Researcher: How does a nanobody grip a site made largely of loops and helix ends, where exposed backbone groups lie among hydrophobic side chains and lysines? The target is an ATP-citrate synthase/succinyl-CoA ligase C-terminal domain-containing protein.

Target sequence: MGGGATTEKVTEAFKLMLKNPNLKAILVNIFGGIMRCDVIAEGVIAASKAVSLGVPLVVRMKGTNEDLGKKMLAESGLPIIAADTMEEAAQKVVAAAGK

Starting nanobody: EVQLLESGGGLVQPGGSLRLSCAASGFTGYYSRMSWVRQAPGKGPEWVSGINPSGSFAYYARSVEGRFTISRDNSKNTLYLQMNSLRAEDTAVYYCAKRDYWKEGSSWRSRDHRGQGTLVTVSS

The predicted pose of the binder on its target:
Amino acid sequence: MGGGATTEKVTEAFKLMLKNPNLKAILVNIFGGIMRCDVIAEGVIAASKAVSLGVPLVVRMKGTNEDLGKKMLAESGLPIIAADTMEEAAQKVVAAAGK
Amino acid sequence: EVQLLESGGGLVQPGGSLRLSCAASGFTGYYSRMSWVRQAPGKGPEWVSGINPSGSFAYYARSVEGRFTISRDNSKNTLYLQMNSLRAEDTAVYYCAKRDYWKEGSSWRSRDHRGQGTLVTVSS
């Protein structure tokens, strides 16, 4: 299934996470595979808008078109931060979650 | 200068209804989740309800589900809690809560804020 199915699945995951009243930030870790980073970025952005997420996302993104994906996240107008490594992602999500 | 101001509390009989309001101001302009937290005398804080920034998804503690409705009017920066079928156990100070987010360099930071509260007393 194409990008619409990706958006739909991410949206359902976000709705489930939002049921946690203590949710302060989200880490999305994208492990390899054949899916392009720009397609994933598109799905994450659309899902964030569809649910009106309301918390920052840190997206660890590595793979095909990762620079384009990172640019899309940065230009989305949403509090979404790309990270290159899990260590960087964890540091950024902890900072976004606050004390 | 972040401010949350709750209002609408008062004395009400069991089975009655009450609507709380929370006026928000001074935030950095990023929309975030808002919630109601209550604290009964001698007890710790209890999360009651939350709502996403657009108002399209609302979440409730089991103790209030079906009786309370959270909503927000973003044009007025105001959060509401409609409380129906009130019970004595709902007696508490009700606080509006919001998490403020801002960007520092390449990272986002956050801080929780809570108002002074409004007292709801449910008594016959």

Modeller: Backbone groups need hydrogen-bond partners, while hydrophobic surfaces need a matching shape. All structures and binding effects here are inferred by computation, not observed. Numbering runs sequentially along each chain, without an antibody scheme, and each variant is compared with the best design so far, the reference.

Researcher: What happens with Tyr30→Leu in the binder's CDR1 loop and Arg109→Ile in CDR3?

Modeller: The variant is a poorer predicted binder. Tyr30 originally rests against target Gly54 and Pro79, and Arg109 against target Ala95. The aliphatic replacements may fit less well, but no reliable pose emerges to show their contacts.

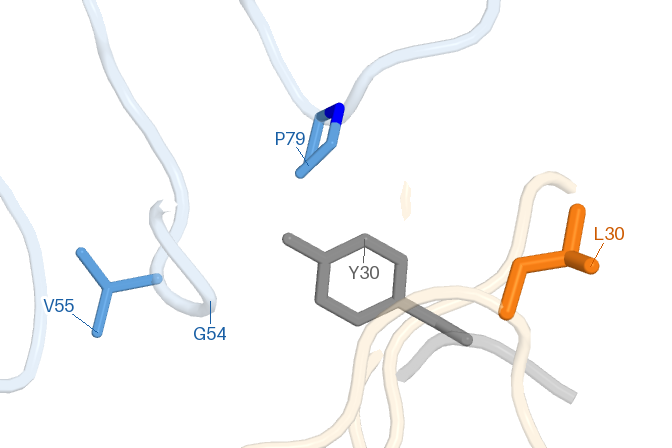
Tyr30→Leu near target Gly54, Val55 and Pro79, with the old side chain gray, the new one orange and target residues blue. Dashes in these pictures mark polar contacts in a single prediction; only those that persist from model to model count as bonds in the text.

Researcher: And Pro53→Ser in CDR2 with Arg99→Lys in CDR3?

Modeller: They are predicted to impair binding severely. In the reference, Pro53 meets target Ser52 and Gly54, while Arg99 lies against target Lys24 and hydrogen-bonds to the Ala97 backbone. The new pose is uncertain, but conserving the positive charge is not enough to make this pair tolerable.

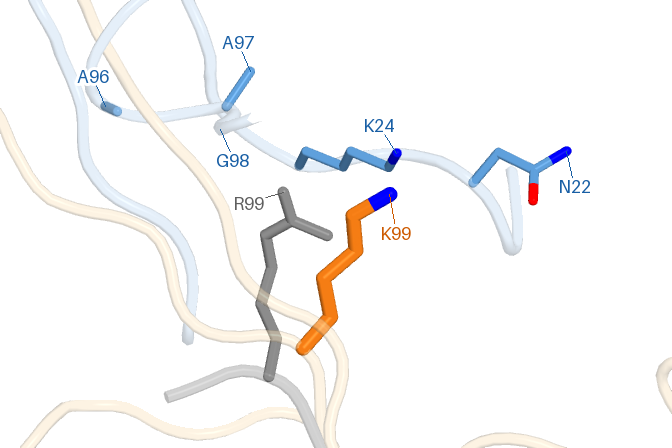
Arg99→Lys, overlaid on the reference pose, near target Lys24 and Ala97.

Researcher: What about Arg33→Gly in CDR1 and Tyr59→Arg in CDR2?

Modeller: This variant is predicted to bind far more weakly. Arg33 donates hydrogen bonds to the target backbone at Leu18, Asn20 and Leu23, and Tyr59 covers target Leu18 and Lys19. Glycine has no side chain to replace those bonds, although without a dependable pose or separate changes, the blame cannot be divided.

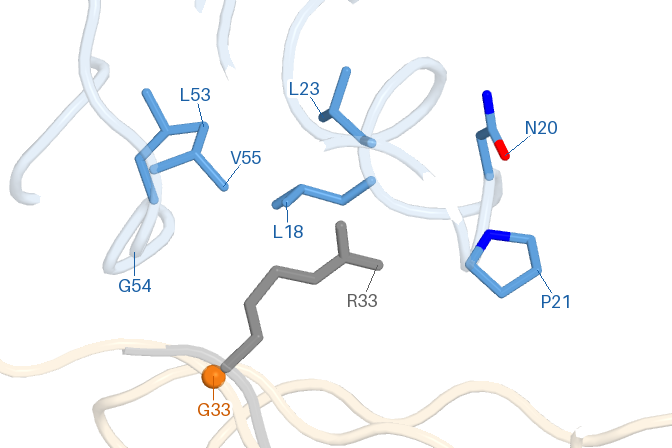
Arg33→Gly, overlaid on the reference pose, near target Leu18, Asn20 and Leu23.

Researcher: How does Tyr30→Glu with Pro53→Gly fare?

Modeller: It is a poorer predicted binder, with no trustworthy placement. Both original rings touch the target around Gly54. Glutamate may be too polar beside target Pro79, and glycine may loosen CDR2.

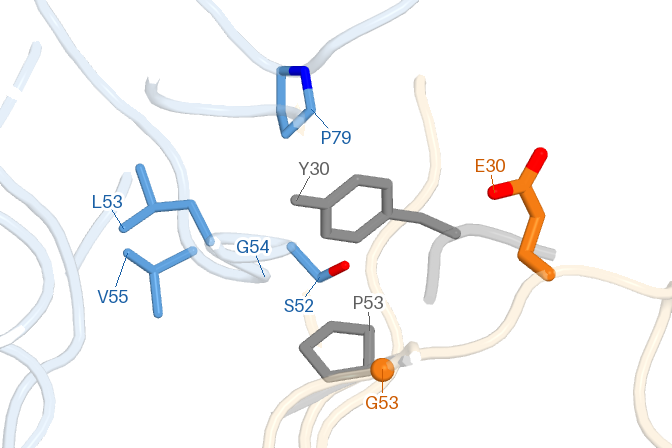
Pro53→Gly and Tyr30→Glu near target Ser52, Gly54 and Pro79.

Researcher: Suppose Tyr30→Leu comes with Phe57→Ile in CDR2.

Modeller: That is predicted to impair binding. It removes the aromatic rings lying against target Pro79 and Lys15, respectively. Smaller, branched side chains might cover less surface, though their contacts remain unresolved.

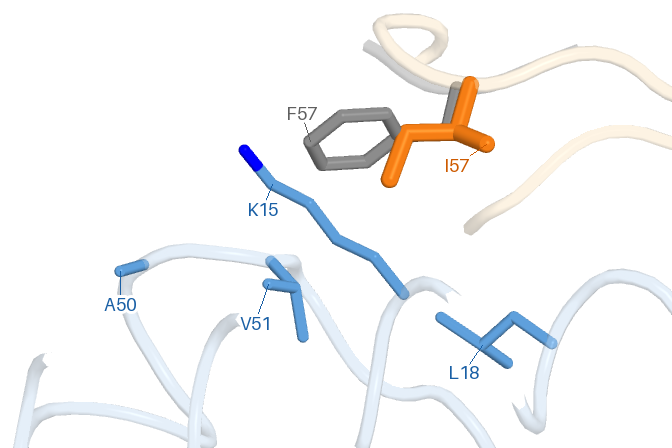
Phe57→Ile near target Lys15, Leu18 and Val51.

Researcher: What of Tyr30→His with Ser110→Phe in CDR3?

Modeller: The variant is predicted to bind more weakly. Ser110 hydrogen-bonds to the target backbone at Ala96, Ala97 and Gly98, where a helix ends. Phenylalanine is bulky and lacks a hydroxyl, while histidine offers target Pro79 a smaller ring. Either could matter, and the pose is too doubtful to say.

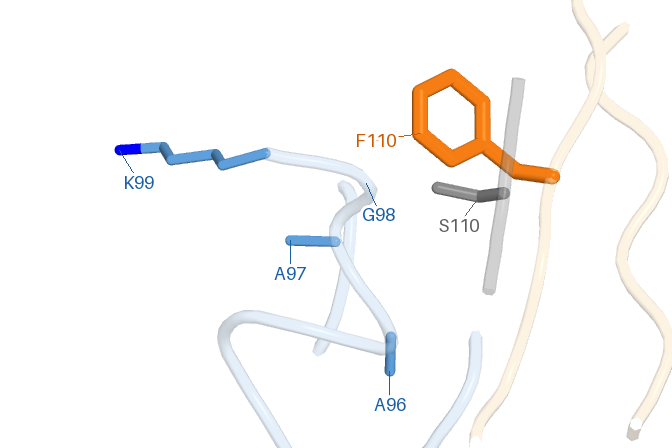
Ser110→Phe near target Ala96, Ala97 and Gly98.

Researcher: And Tyr30→Phe with Pro53→Leu?

Modeller: This is a poorer predicted binder, so the starting design remains the reference. Phenylalanine preserves the ring that meets target Gly54 and Pro79, whereas leucine gives up proline's constrained shape beside target Ser52. I suspect the leucine, but there is no reliable pose to support that.

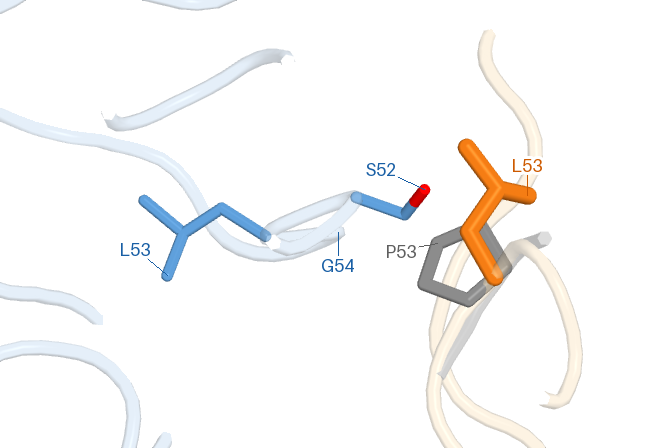
Pro53→Leu near target Ser52, Leu53 and Gly54.

Researcher: What does Trp108→Tyr in CDR3 do alone?

Modeller: It is predicted to improve binding and enters the reference. Like tryptophan, tyrosine sits against target Pro56, Pro79, Ile81 and Ala96, keeping a backbone-to-backbone hydrogen bond with Ala96. Elsewhere, binder Asn52 loses its packing against target Ser52. The smaller ring may suit this hydrophobic patch, but the contacts do not explain the gain.

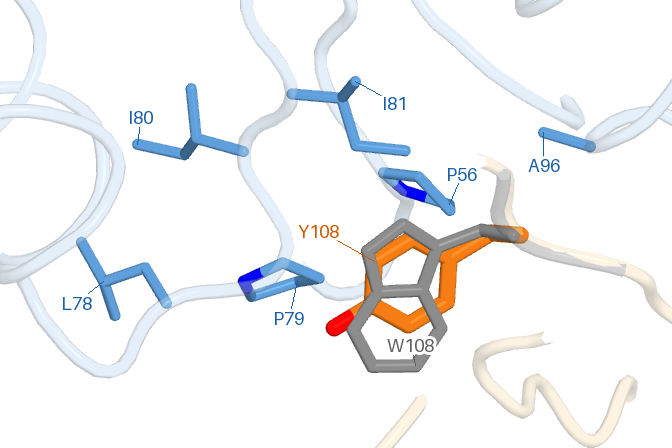
Trp108→Tyr near target Pro56, Pro79, Ile81 and Ala96.

Researcher: How about Ser32→Thr in CDR1 with Pro53→Asn?

Modeller: That makes a much poorer predicted binder, which cannot be placed with confidence. Ser32 only grazes target Gly54, while Pro53 lies along target Ser52, Leu53 and Gly54. Losing proline's fit, adding bulk at position 32, or both could be responsible.

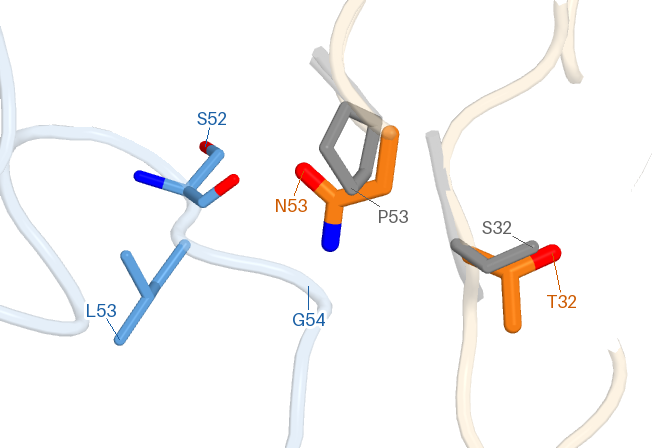
Pro53→Asn and Ser32→Thr near target Ser52, Leu53 and Gly54.

Researcher: And Arg99→Gly with Tyr108→Thr?

Modeller: They are predicted to impair binding greatly. The new contacts are uncertain, but glycine removes the side chain reaching target Lys24 and Ala97, and threonine is probably too short to span target Pro56, Pro79 and Ile81.

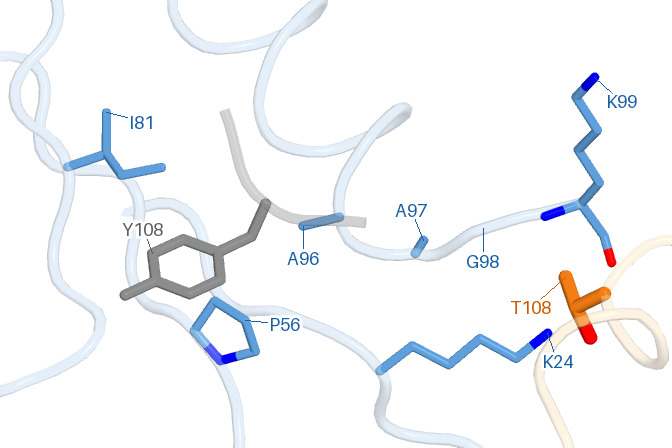
Tyr108→Thr, overlaid on the reference pose, near target Pro56, Ile81 and Ala96.

Researcher: What follows from Ser54→Asp and Ser56→Arg, both in CDR2?

Modeller: The variant is predicted to bind more tightly, and both changes join Tyr108 in the reference. Asp54 keeps serine's backbone hydrogen bond to target Ser52, adding a side-chain bond and packing there. Where Ser56 only brushes target Val51, the longer Arg56 bonds to the backbone of target Lys49 and Ala50. Carbonyls near a helix end are natural partners for arginine.

Binder Asn52 also gains a bond to the target Ser52 backbone, while Arg33 loses its bond to target Leu23 and Pro53 its contact with target Leu53. The credit belongs to the pair.

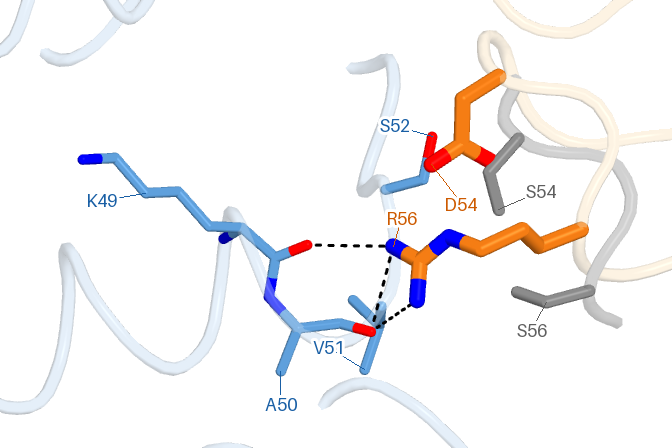
Ser56→Arg and Ser54→Asp near target Lys49, Ala50, Val51 and Ser52.

Researcher: What about Arg33→Ile by itself?

Modeller: It is predicted to bind far more weakly. Arg33 touches target Leu18 and bonds to its backbone, whereas isoleucine merely skims Leu18 and the target loop from Leu53 to Val55. Binder Asn52 and Asp54 also lose hydrogen bonding to target Ser52. This suggests that position 33 needs reach and hydrogen-bond donors, which glycine also lacks.

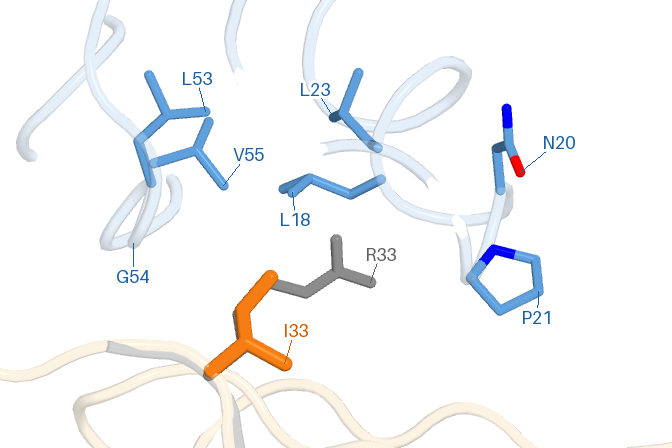
Arg33→Ile near target Leu18, Leu23 and Gly54.

Researcher: And Ser32→Ile alone?

Modeller: It is predicted to impair binding. Serine's faint touch on target Gly54 gives way to no consistent contact. Binder Tyr31 gains packing against target Leu78, and Arg33 against target Gly54, but Asn52 loses its bond to the target Ser52 backbone. The added bulk may shift neighbouring residues unfavorably.

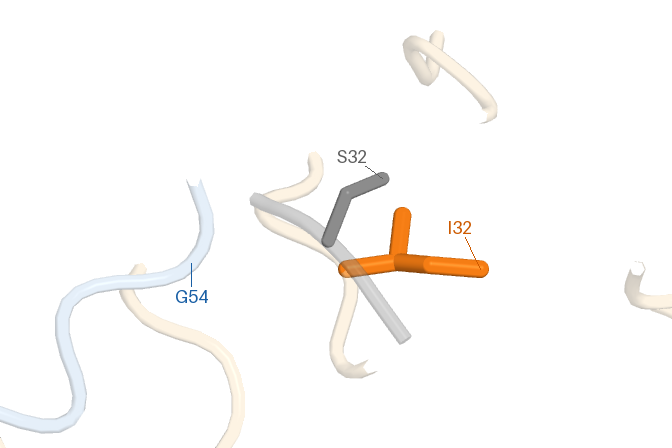
Ser32→Ile near target Gly54.

Researcher: How do Asp54→Leu and Arg99→Phe fare together?

Modeller: They give a far poorer predicted binder with an unsettled pose. Leucine cannot reproduce aspartate's side-chain bond to target Ser52. Phenylalanine removes a positive charge close to target Lys24, but any relief of repulsion appears to be outweighed.

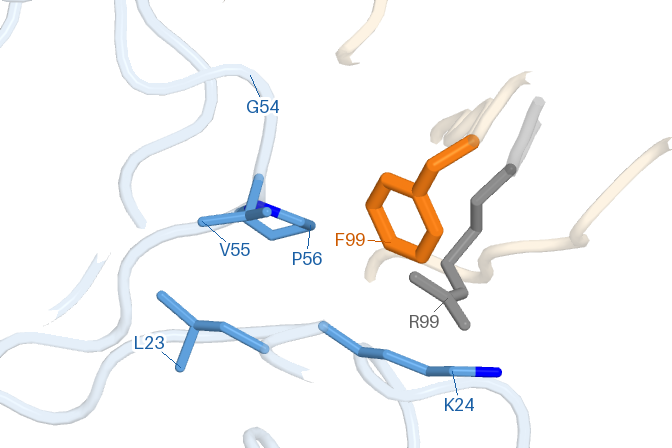
Arg99→Phe near target Lys24, Val55 and Pro56.

Researcher: What if Pro53→Thr accompanies the reversal Arg56→Ser?

Modeller: The variant is predicted to bind much more weakly. Thr53 trades proline's packing for a hydrogen bond to the target Ser52 backbone, and Ser56 loses the bonds to target Lys49 and Ala50. Binder Asn52 and Asp54 lose bonds to target Ser52 too. Renewed contacts from Arg33 to target Leu23 and from Phe57 to target Lys15 apparently cannot compensate.

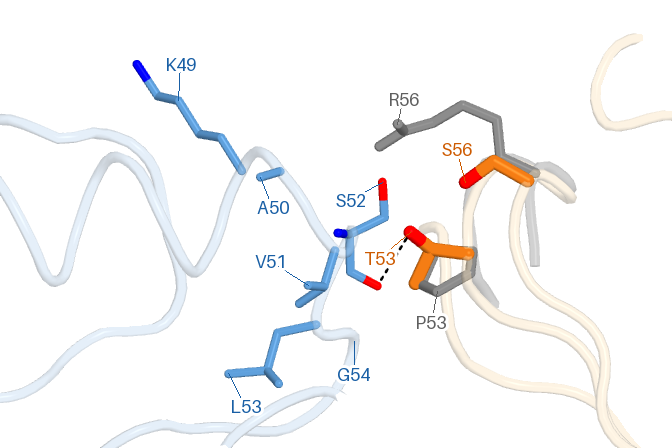
Pro53→Thr and Arg56→Ser near target Lys49, Ala50, Ser52 and Gly54.

Researcher: And Tyr30→Phe with Asn52→Ser in CDR2?

Modeller: This is a better predicted binder and becomes the reference. Tyr30 by now rests only on target Pro79, whereas Phe30 also covers Gly54, Val55 and Pro56. Dropping the hydroxyl may let the ring settle onto this nonpolar surface. Binder Ser52 gives up asparagine's bonds to the backbone of target Val51 and Ser52, scarcely reaching either. Meanwhile Arg33 regains its bond to target Leu23, and Phe57 meets target Ser52. Neither change is isolated, so either could contribute.

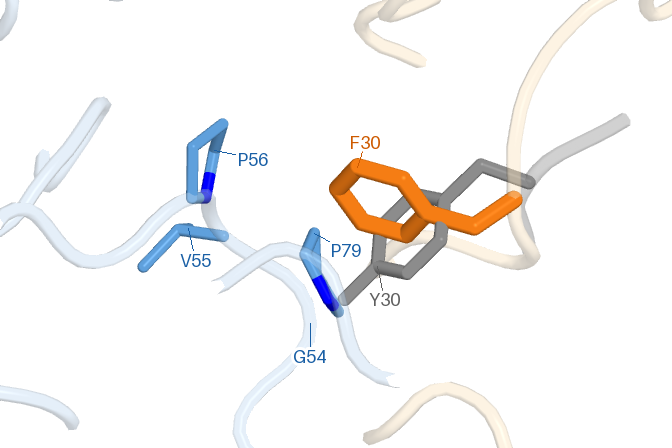
Tyr30→Phe near target Gly54, Val55, Pro56 and Pro79.

Researcher: What about Arg99→Gly with Ser110→Asn?

Modeller: The pair is predicted to impair binding sharply. In the reference, Arg99 bonds to the target backbone at Ala97, and Ser110 at Ala96 and Gly98. Glycine cannot reach that helix end, and asparagine may fit it badly, though no dependable pose confirms this.

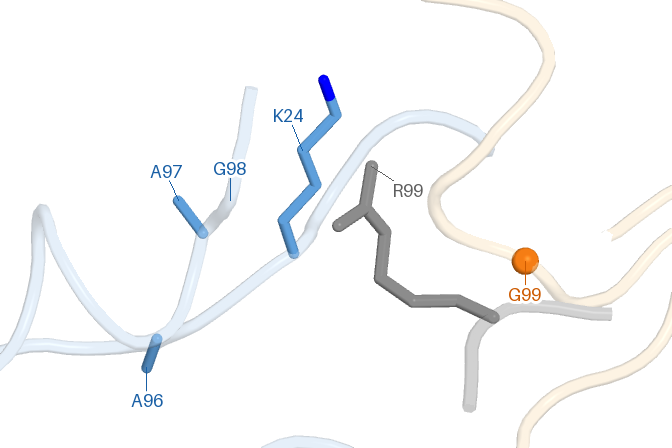
Arg99→Gly, overlaid on the reference pose, near target Lys24, Ala96, Ala97 and Gly98.

Researcher: Which design comes out best overall?

Modeller: The one carrying Tyr30→Phe, Asn52→Ser, Ser54→Asp, Ser56→Arg and Trp108→Tyr. It is a far better predicted binder than the start, with moderate confidence in its modelled interface.

Final sequence: EVQLLESGGGLVQPGGSLRLSCAASGFTGFYSRMSWVRQAPGKGPEWVSGISPDGRFAYYARSVEGRFTISRDNSKNTLYLQMNSLRAEDTAVYYCAKRDYWKEGSSYRSRDHRGQGTLVTVSS

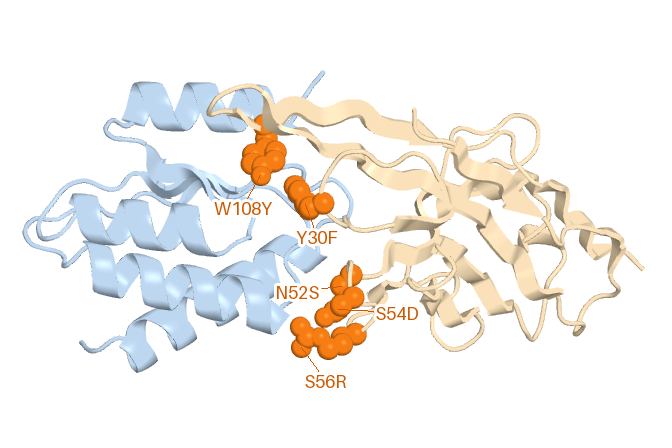
The whole final complex, with the target pale blue, the binder pale orange and side chains that differ from the start as orange spheres.

Researcher: So what does this target want from a binder?

Modeller: The predictions favor aromatic rings on its hydrophobic patch: binder Phe30, Tyr101 and Tyr108 together cover target Val55, Pro56, Pro79 and Ile81. They also favor side chains that donate hydrogen bonds to exposed backbone, with Arg33 serving the target stretch from Leu18 to Leu23, Arg56 one helix end, and Arg99 and the small Ser110 another. Binder Pro53 and Asp54 supply shape and polar contact around target Ser52.

Single changes argue against isoleucine at binder positions 32 and 33. Replacing Pro53 or Arg99, or putting a nonaromatic residue at position 30, also looks best avoided, although those predictions all come from paired changes.